Researcher: The surface of NrdI that this binder covers is a patch of loops and helices with a little strand. The binder has 76 residues and lays two helices against it.

Target sequence: MLIAYDSKTGNVKRFINKLKLPAVQIEEQMTIEEPYVLITYTTGFGQIPERVSSFLKKNAQNLVGVAASGNRNWGEKFAKSADLIADHYNVPVISKFELSGTFGDVERFKQEVSRVAAY

Starting binder: SKREKRIEEVKLDLKQDRKGLKRYKRKLRRQIKKVEKKPEKSERELMEIEDTKLDIIALKKEIAELEAELAELEAQ

Folding the sequences together gives this model.
Amino acid sequence: MLIAYDSKTGNVKRFINKLKLPAVQIEEQMTIEEPYVLITYTTGFGQIPERVSSFLKKNAQNLVGVAASGNRNWGEKFAKSADLIADHYNVPVISKFELSGTFGDVERFKQEVSRVAAY
Amino acid sequence: SKREKRIEEVKLDLKQDRKGLKRYKRKLRRQIKKVEKKPEKSERELMEIEDTKLDIIALKKEIAELEAELAELEAQ
């Protein structure tokens, strides 16, 4: 399962490094032609980053799940970008994690990705 | 205005990041105390401590970037 990600302050990148799965950082003109899971960060007030939104408009066909990093102090808006993407594109939220994620977050993410890949 | 809206967003982001930093500093202290009390220290627990230190560094970097943005916006 391919992982597509974007990272602003390195949090998502460090989560990616813990996963040790094939991963690519998104680019605006990029086209992904195989099933993928998106991992993004959350901007203030739970918004989807502009780069991520632009990428998804061109790559929605192969999106099979989404995860996001956030800050738990935001409460209801914690990692809300994942919920917005999931609702808009009709895909499951794989996980939400704080900052670079715990090792438990990594293990749960791998389990959920395996379940999505089996179906 | 657009500038004034961005100033308020940055201030709120800073507030939440500073709260997160306090939480992670407390988390780090607890992680260190837990390991110091054990006669046998697991590699996993030591890696978790290092990981928490890196998260704190990333938070401090984000706070510094927001502080710089706020200063630029307020100087306009």

How should I read the comparisons?

Modeller: All structures and outcomes here are computed predictions, untested by experiment. Each variant is compared with the baseline, the best design so far, and only an improvement is carried forward.

Researcher: Where does K27H/D51E stand relative to the baseline?

Modeller: Behind it in predicted binding. Binder K27, in helix 1, only grazes target T102, while D51, in helix 2, forms salt bridges with target R14 and K18. The longer glutamate may fit those partners poorly, but the variant has no reliable pose and either mutation could be responsible.

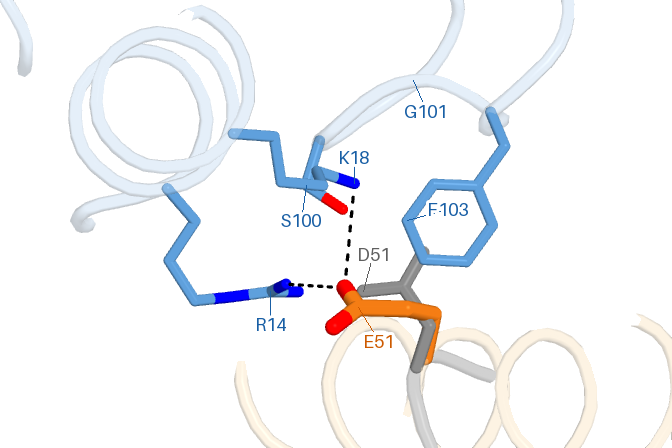
D51E is shown with the old side chain gray, the new one orange, and target residues including R14, K18 and F103 blue. The close-ups each come from a single predicted structure, whose polar contacts are dashed; the text follows the consensus of the predictions, so the two can differ.

Researcher: Would R44G be preferred for engaging the target?

Modeller: No, predicted binding is about the same. Glycine gives up this helix 2 arginine's packing against target F103, which suggests that contact is dispensable.

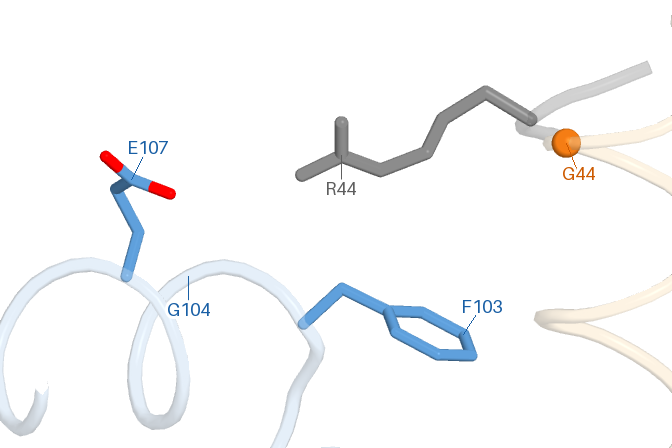
R44G is shown with target F103, G104 and E107.

Researcher: How does R23Y fare?

Modeller: Far worse, by prediction. From helix 1, R23 forms a salt bridge with target E98 and hydrogen bonds with target N71 and N73. Tyrosine lacks the charge and flexible reach, a plausible cause, though the variant cannot be placed with confidence.

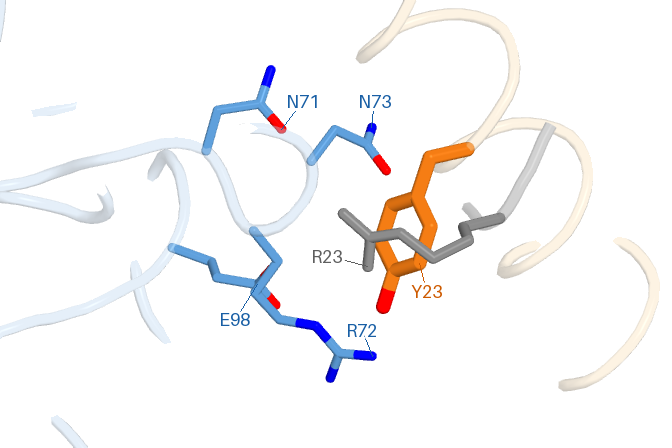
R23Y is shown with target N71, R72, N73 and E98.

Researcher: I'm deciding whether to order D55E. Does it bind better or worse?

Modeller: Predicted binding drops sharply. D55, in helix 2, pairs with the charge of target R14, hydrogen-bonds to target S100 and rests against target L99. Glutamate keeps the charge yet yields no dependable pose, so side-chain length seems to matter.

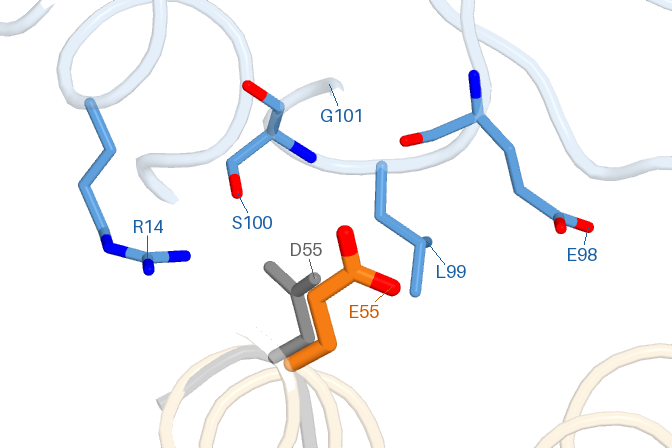
D55E is laid onto the earlier design's pose beside target R14, L99 and S100.

Researcher: Does L59I impair binding?

Modeller: Yes, it is predicted to. Both side chains contact target L99 from helix 2, but binder R23 loses its hydrogen bond to target N71. Isoleucine branches closer to the backbone and may subtly shift the fit.

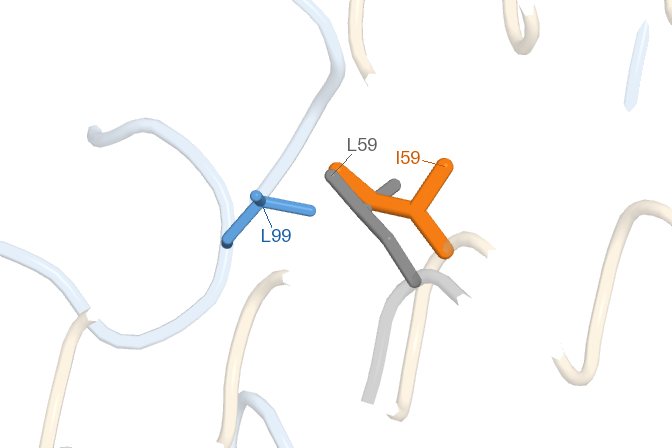
L59I is shown with target L99.

Researcher: Is K19Y favourable or unfavourable?

Modeller: Unfavourable, as modelled. Either residue at this helix 1 position only brushes target N73. Binder Q16 gains a backbone hydrogen bond to that asparagine, while binder R44 stops packing against target F103. These contacts don't clearly explain the drop.

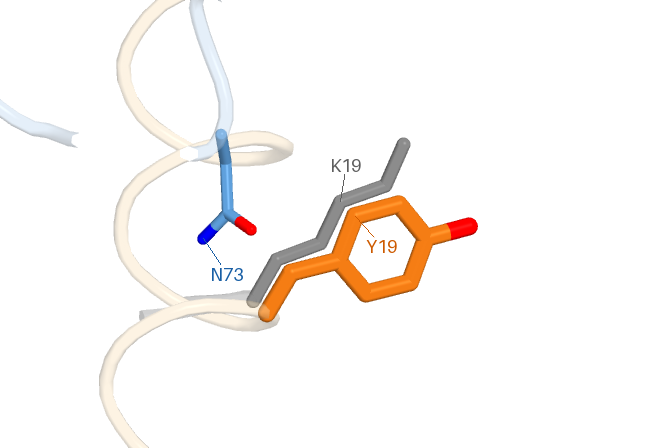
K19Y is shown with target N73.

Researcher: Where does Y24R stand against the baseline?

Modeller: Far behind in predicted binding. Y24, in helix 1, lies against target E98 and L99 and hydrogen-bonds to E98. Arginine could in principle pair with that glutamate, but no trustworthy pose emerges, suggesting that charge cannot replace the ring.

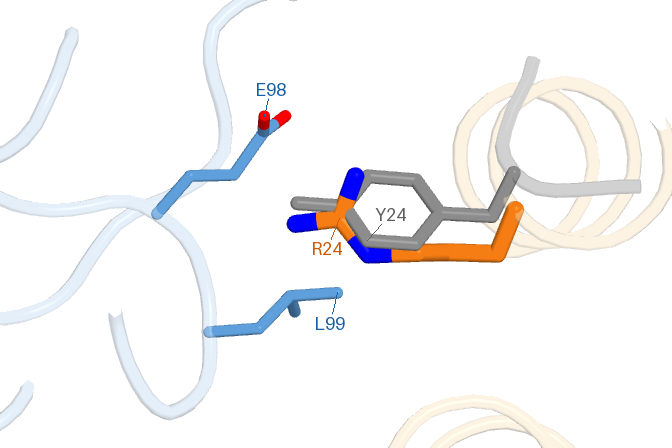
Y24R is shown with target E98 and L99.

Researcher: Would D55N/A58L be preferred over the baseline?

Modeller: No, the baseline is expected to bind far better. In helix 2, D55N removes the charge facing target R14, and A58L adds bulk where alanine just reaches target T9 and N11. The pose is uncertain, and this variant alone cannot separate the two effects.

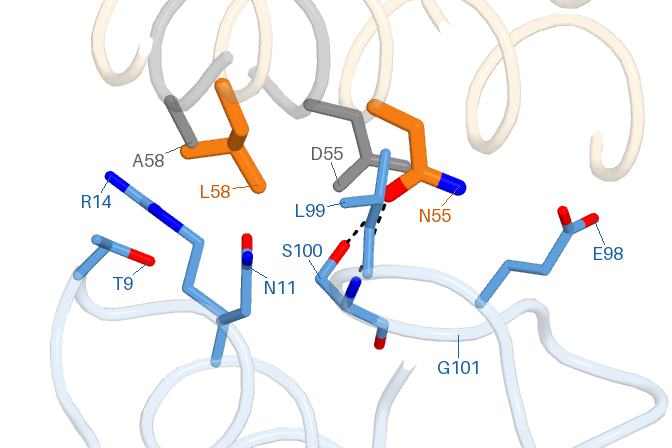
D55N/A58L is shown with target residues including T9, N11, R14 and S100.

Researcher: How does G20L fare against the target?

Modeller: It fares better in the predictions and becomes the baseline. Glycine in helix 1 hardly meets target N73, whereas leucine nestles against target N71, E98 and L99. It probably fills empty space, and may also steady the helix. The gain comes despite binder R23 losing its hydrogen bond to target N71 and binder L59 losing its packing with target L99.

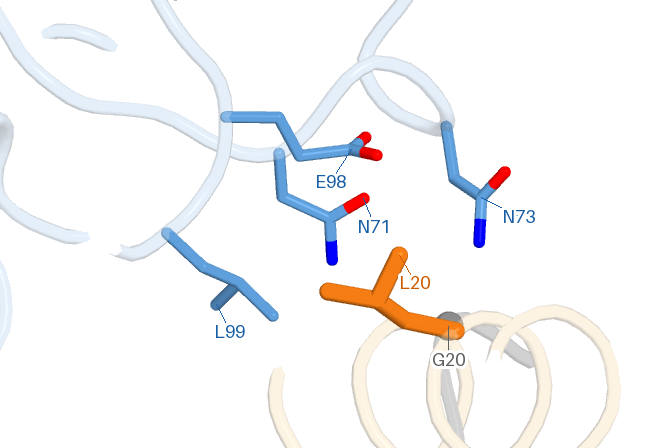
G20L is shown with target N71, N73, E98 and L99.

Researcher: If I order Y24M, should I expect better or worse binding?

Modeller: Expect much worse. Methionine is hydrophobic, but has neither the flat ring that covers target E98 and L99 nor a hydroxyl to bond with E98. Its placement is unresolved, as with arginine, so tyrosine's particular shape and chemistry appear important.

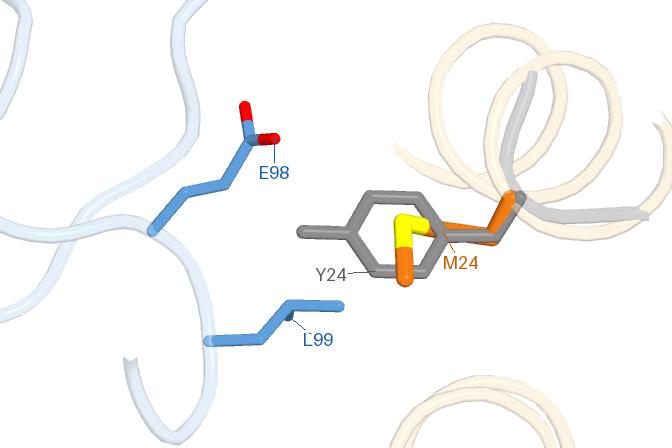
Y24M is laid onto the earlier design's pose beside target E98 and L99.

Researcher: Does D55N by itself impair binding?

Modeller: Yes, computed binding is impaired. Asparagine keeps the contacts with target L99 and S100, but the salt bridge to target R14 becomes a hydrogen bond. Elsewhere, binder D51 gains a hydrogen bond to target S100, binder R23 loses one to target N73, and binder R44 loses a salt bridge to target E107. With size nearly unchanged, the missing charge is the likely cause.

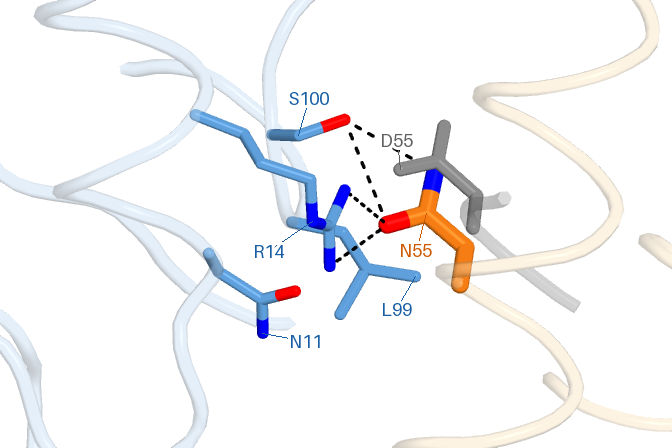
D55N is shown with target N11, R14, L99 and S100.

Researcher: Is Q16F/E65D favourable or unfavourable for binding?

Modeller: Favourable by prediction, so both mutations join G20L in the baseline. In helix 1, F16 keeps glutamine's packing with target N73 and W74 and its backbone hydrogen bond to N73, adding another to target N71. Binder D17 also gains a hydrogen bond to target N71, while binder R23 loses its bond to target N73. In helix 2, E65D gives up a faint contact with target T9. An aromatic ring beside tryptophan is an appealing explanation, but this pair does not isolate it.

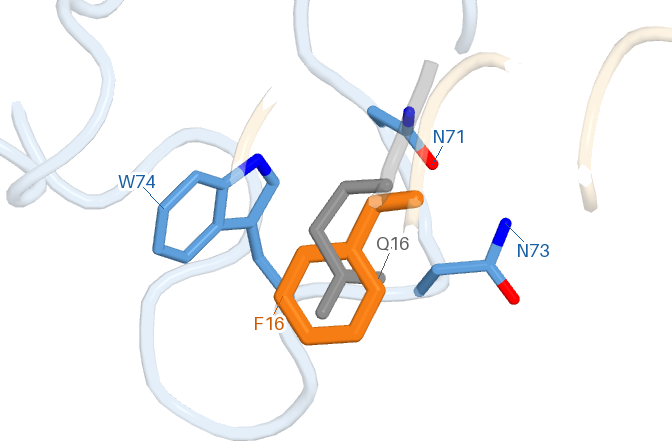
Q16F is shown with target N71, N73 and W74.

Researcher: Where does D55W stand relative to that baseline?

Modeller: Far behind in modelled binding, and without a credible pose. A bulky, neutral ring probably cannot fit where aspartate engages target R14, L99 and S100, and it cannot supply the salt bridge.

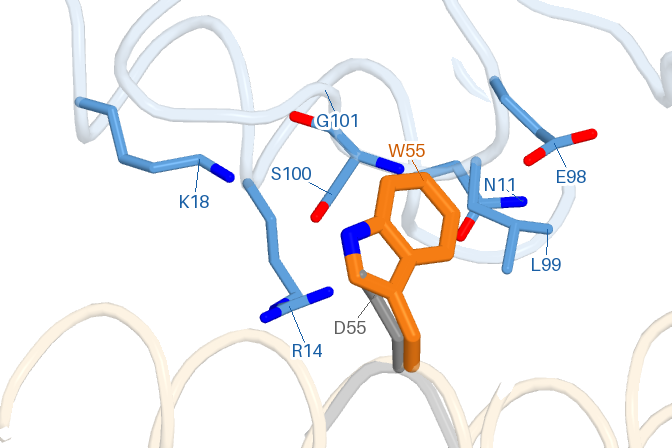
D55W is laid onto the earlier design's pose among target residues including R14, L99 and S100.

Researcher: Would K5A/L20R be preferred?

Modeller: No, the baseline is predicted to bind much better. Both sites are in helix 1, and position 5 makes no lasting target contact before or after. R20 still meets target N71 and L99 and hydrogen-bonds to the backbone of target G70, but loses leucine's packing with target E98. Burying a charge there may be costly, though K5A could contribute.

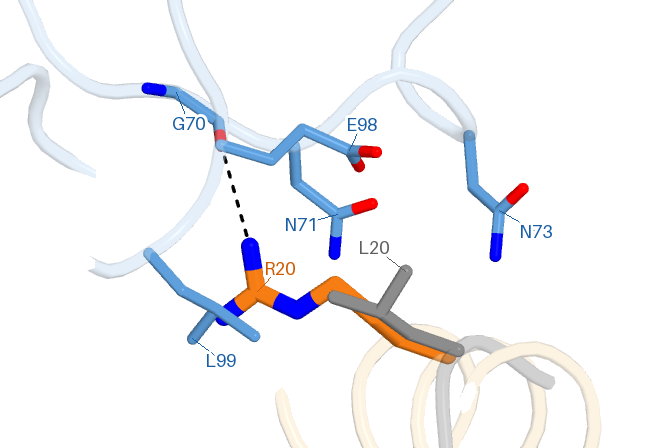
L20R is shown with target residues including G70, N71, E98 and L99.

Researcher: How does F16I fare?

Modeller: Worse, as computed. Isoleucine still sits against target N73 and W74, but the backbone hydrogen bonds to target N71 and N73 disappear, as does binder D17's bond to target N71. Hydrophobicity alone seems insufficient, and phenylalanine may seat the helix so that those bonds can form.

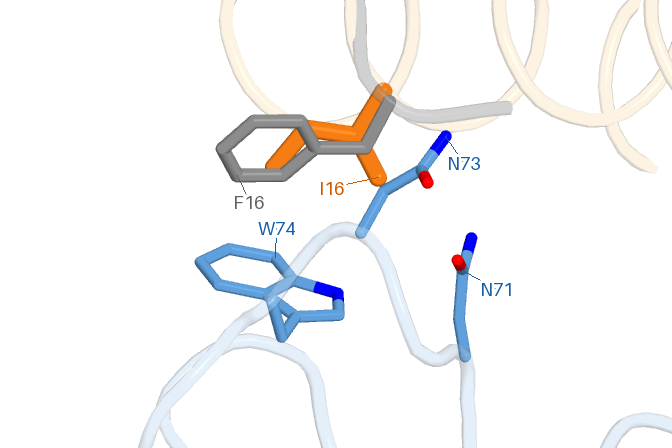
F16I is shown with target N71, N73 and W74.

Researcher: I'm considering ordering E62K. Does it bind better or worse?

Modeller: Better; predicted binding improves, and it joins the baseline. In helix 2, E62 by now only skims target T9, whereas lysine packs against it. Binder D13 also gains contact with target W74. No new salt bridge appears, so the benefit may come from closer packing, although an effect of the charge reversal is possible.

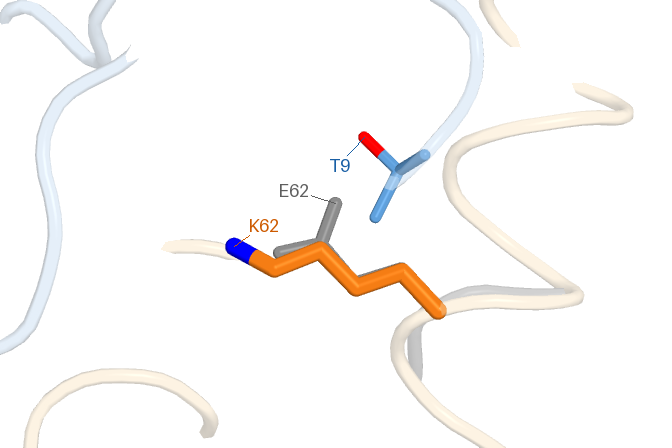
E62K is shown with target T9.

Researcher: Does K5Y impair binding?

Modeller: No, predicted binding is about unchanged, so the baseline keeps K5. That helix 1 lysine has no persistent partner on the target, while tyrosine lies against target F45 and hydrogen-bonds to target Q47. Added contacts need not bring an improvement.

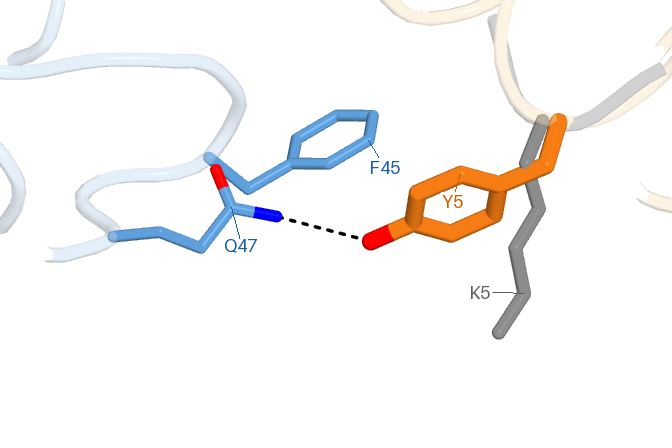
K5Y is shown with target F45 and Q47.

Researcher: Which design is best overall?

Modeller: The one carrying Q16F/G20L/E62K/E65D. It is predicted to bind far better than the starting design, and its interface is modelled with confidence.

Final binder: SKREKRIEEVKLDLKFDRKLLKRYKRKLRRQIKKVEKKPEKSERELMEIEDTKLDIIALKKKIADLEAELAELEAQ

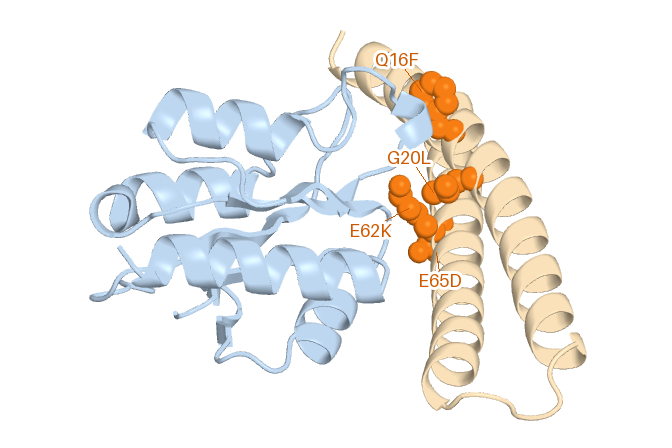
The final complex is shown with the target pale blue, the binder pale orange, and side chains that differ from the start as orange spheres.

Researcher: What does this target want from a binder?

Modeller: On helix 1, the predictions favour phenylalanine at position 16 against target N73 and W74, and leucine at 20 against target N71, E98 and L99. They also favour keeping binder R23 for its salt bridge to target E98, and binder Y24 for its ring and hydrogen bond at target E98 and L99.

On helix 2, they favour a short, negative side chain at position 55, facing target R14 and S100: aspartate outperforms the longer, neutral and bulky alternatives tried. Lysine is preferred to glutamate at 62, beside target T9, and leucine to isoleucine at 59. Keeping binder D51 near target K18 is prudent, though its replacement appears only in a double mutation. Binder positions 5 and 44 look more tolerant.

The predictions argue against isoleucine at 16, tyrosine at 19 or 23, giving up the ring at 24, and probably arginine at 20. Overall, they favour well-fitted hydrophobic side chains at 16 and 20, with the salt bridges to target R14 and E98 left intact.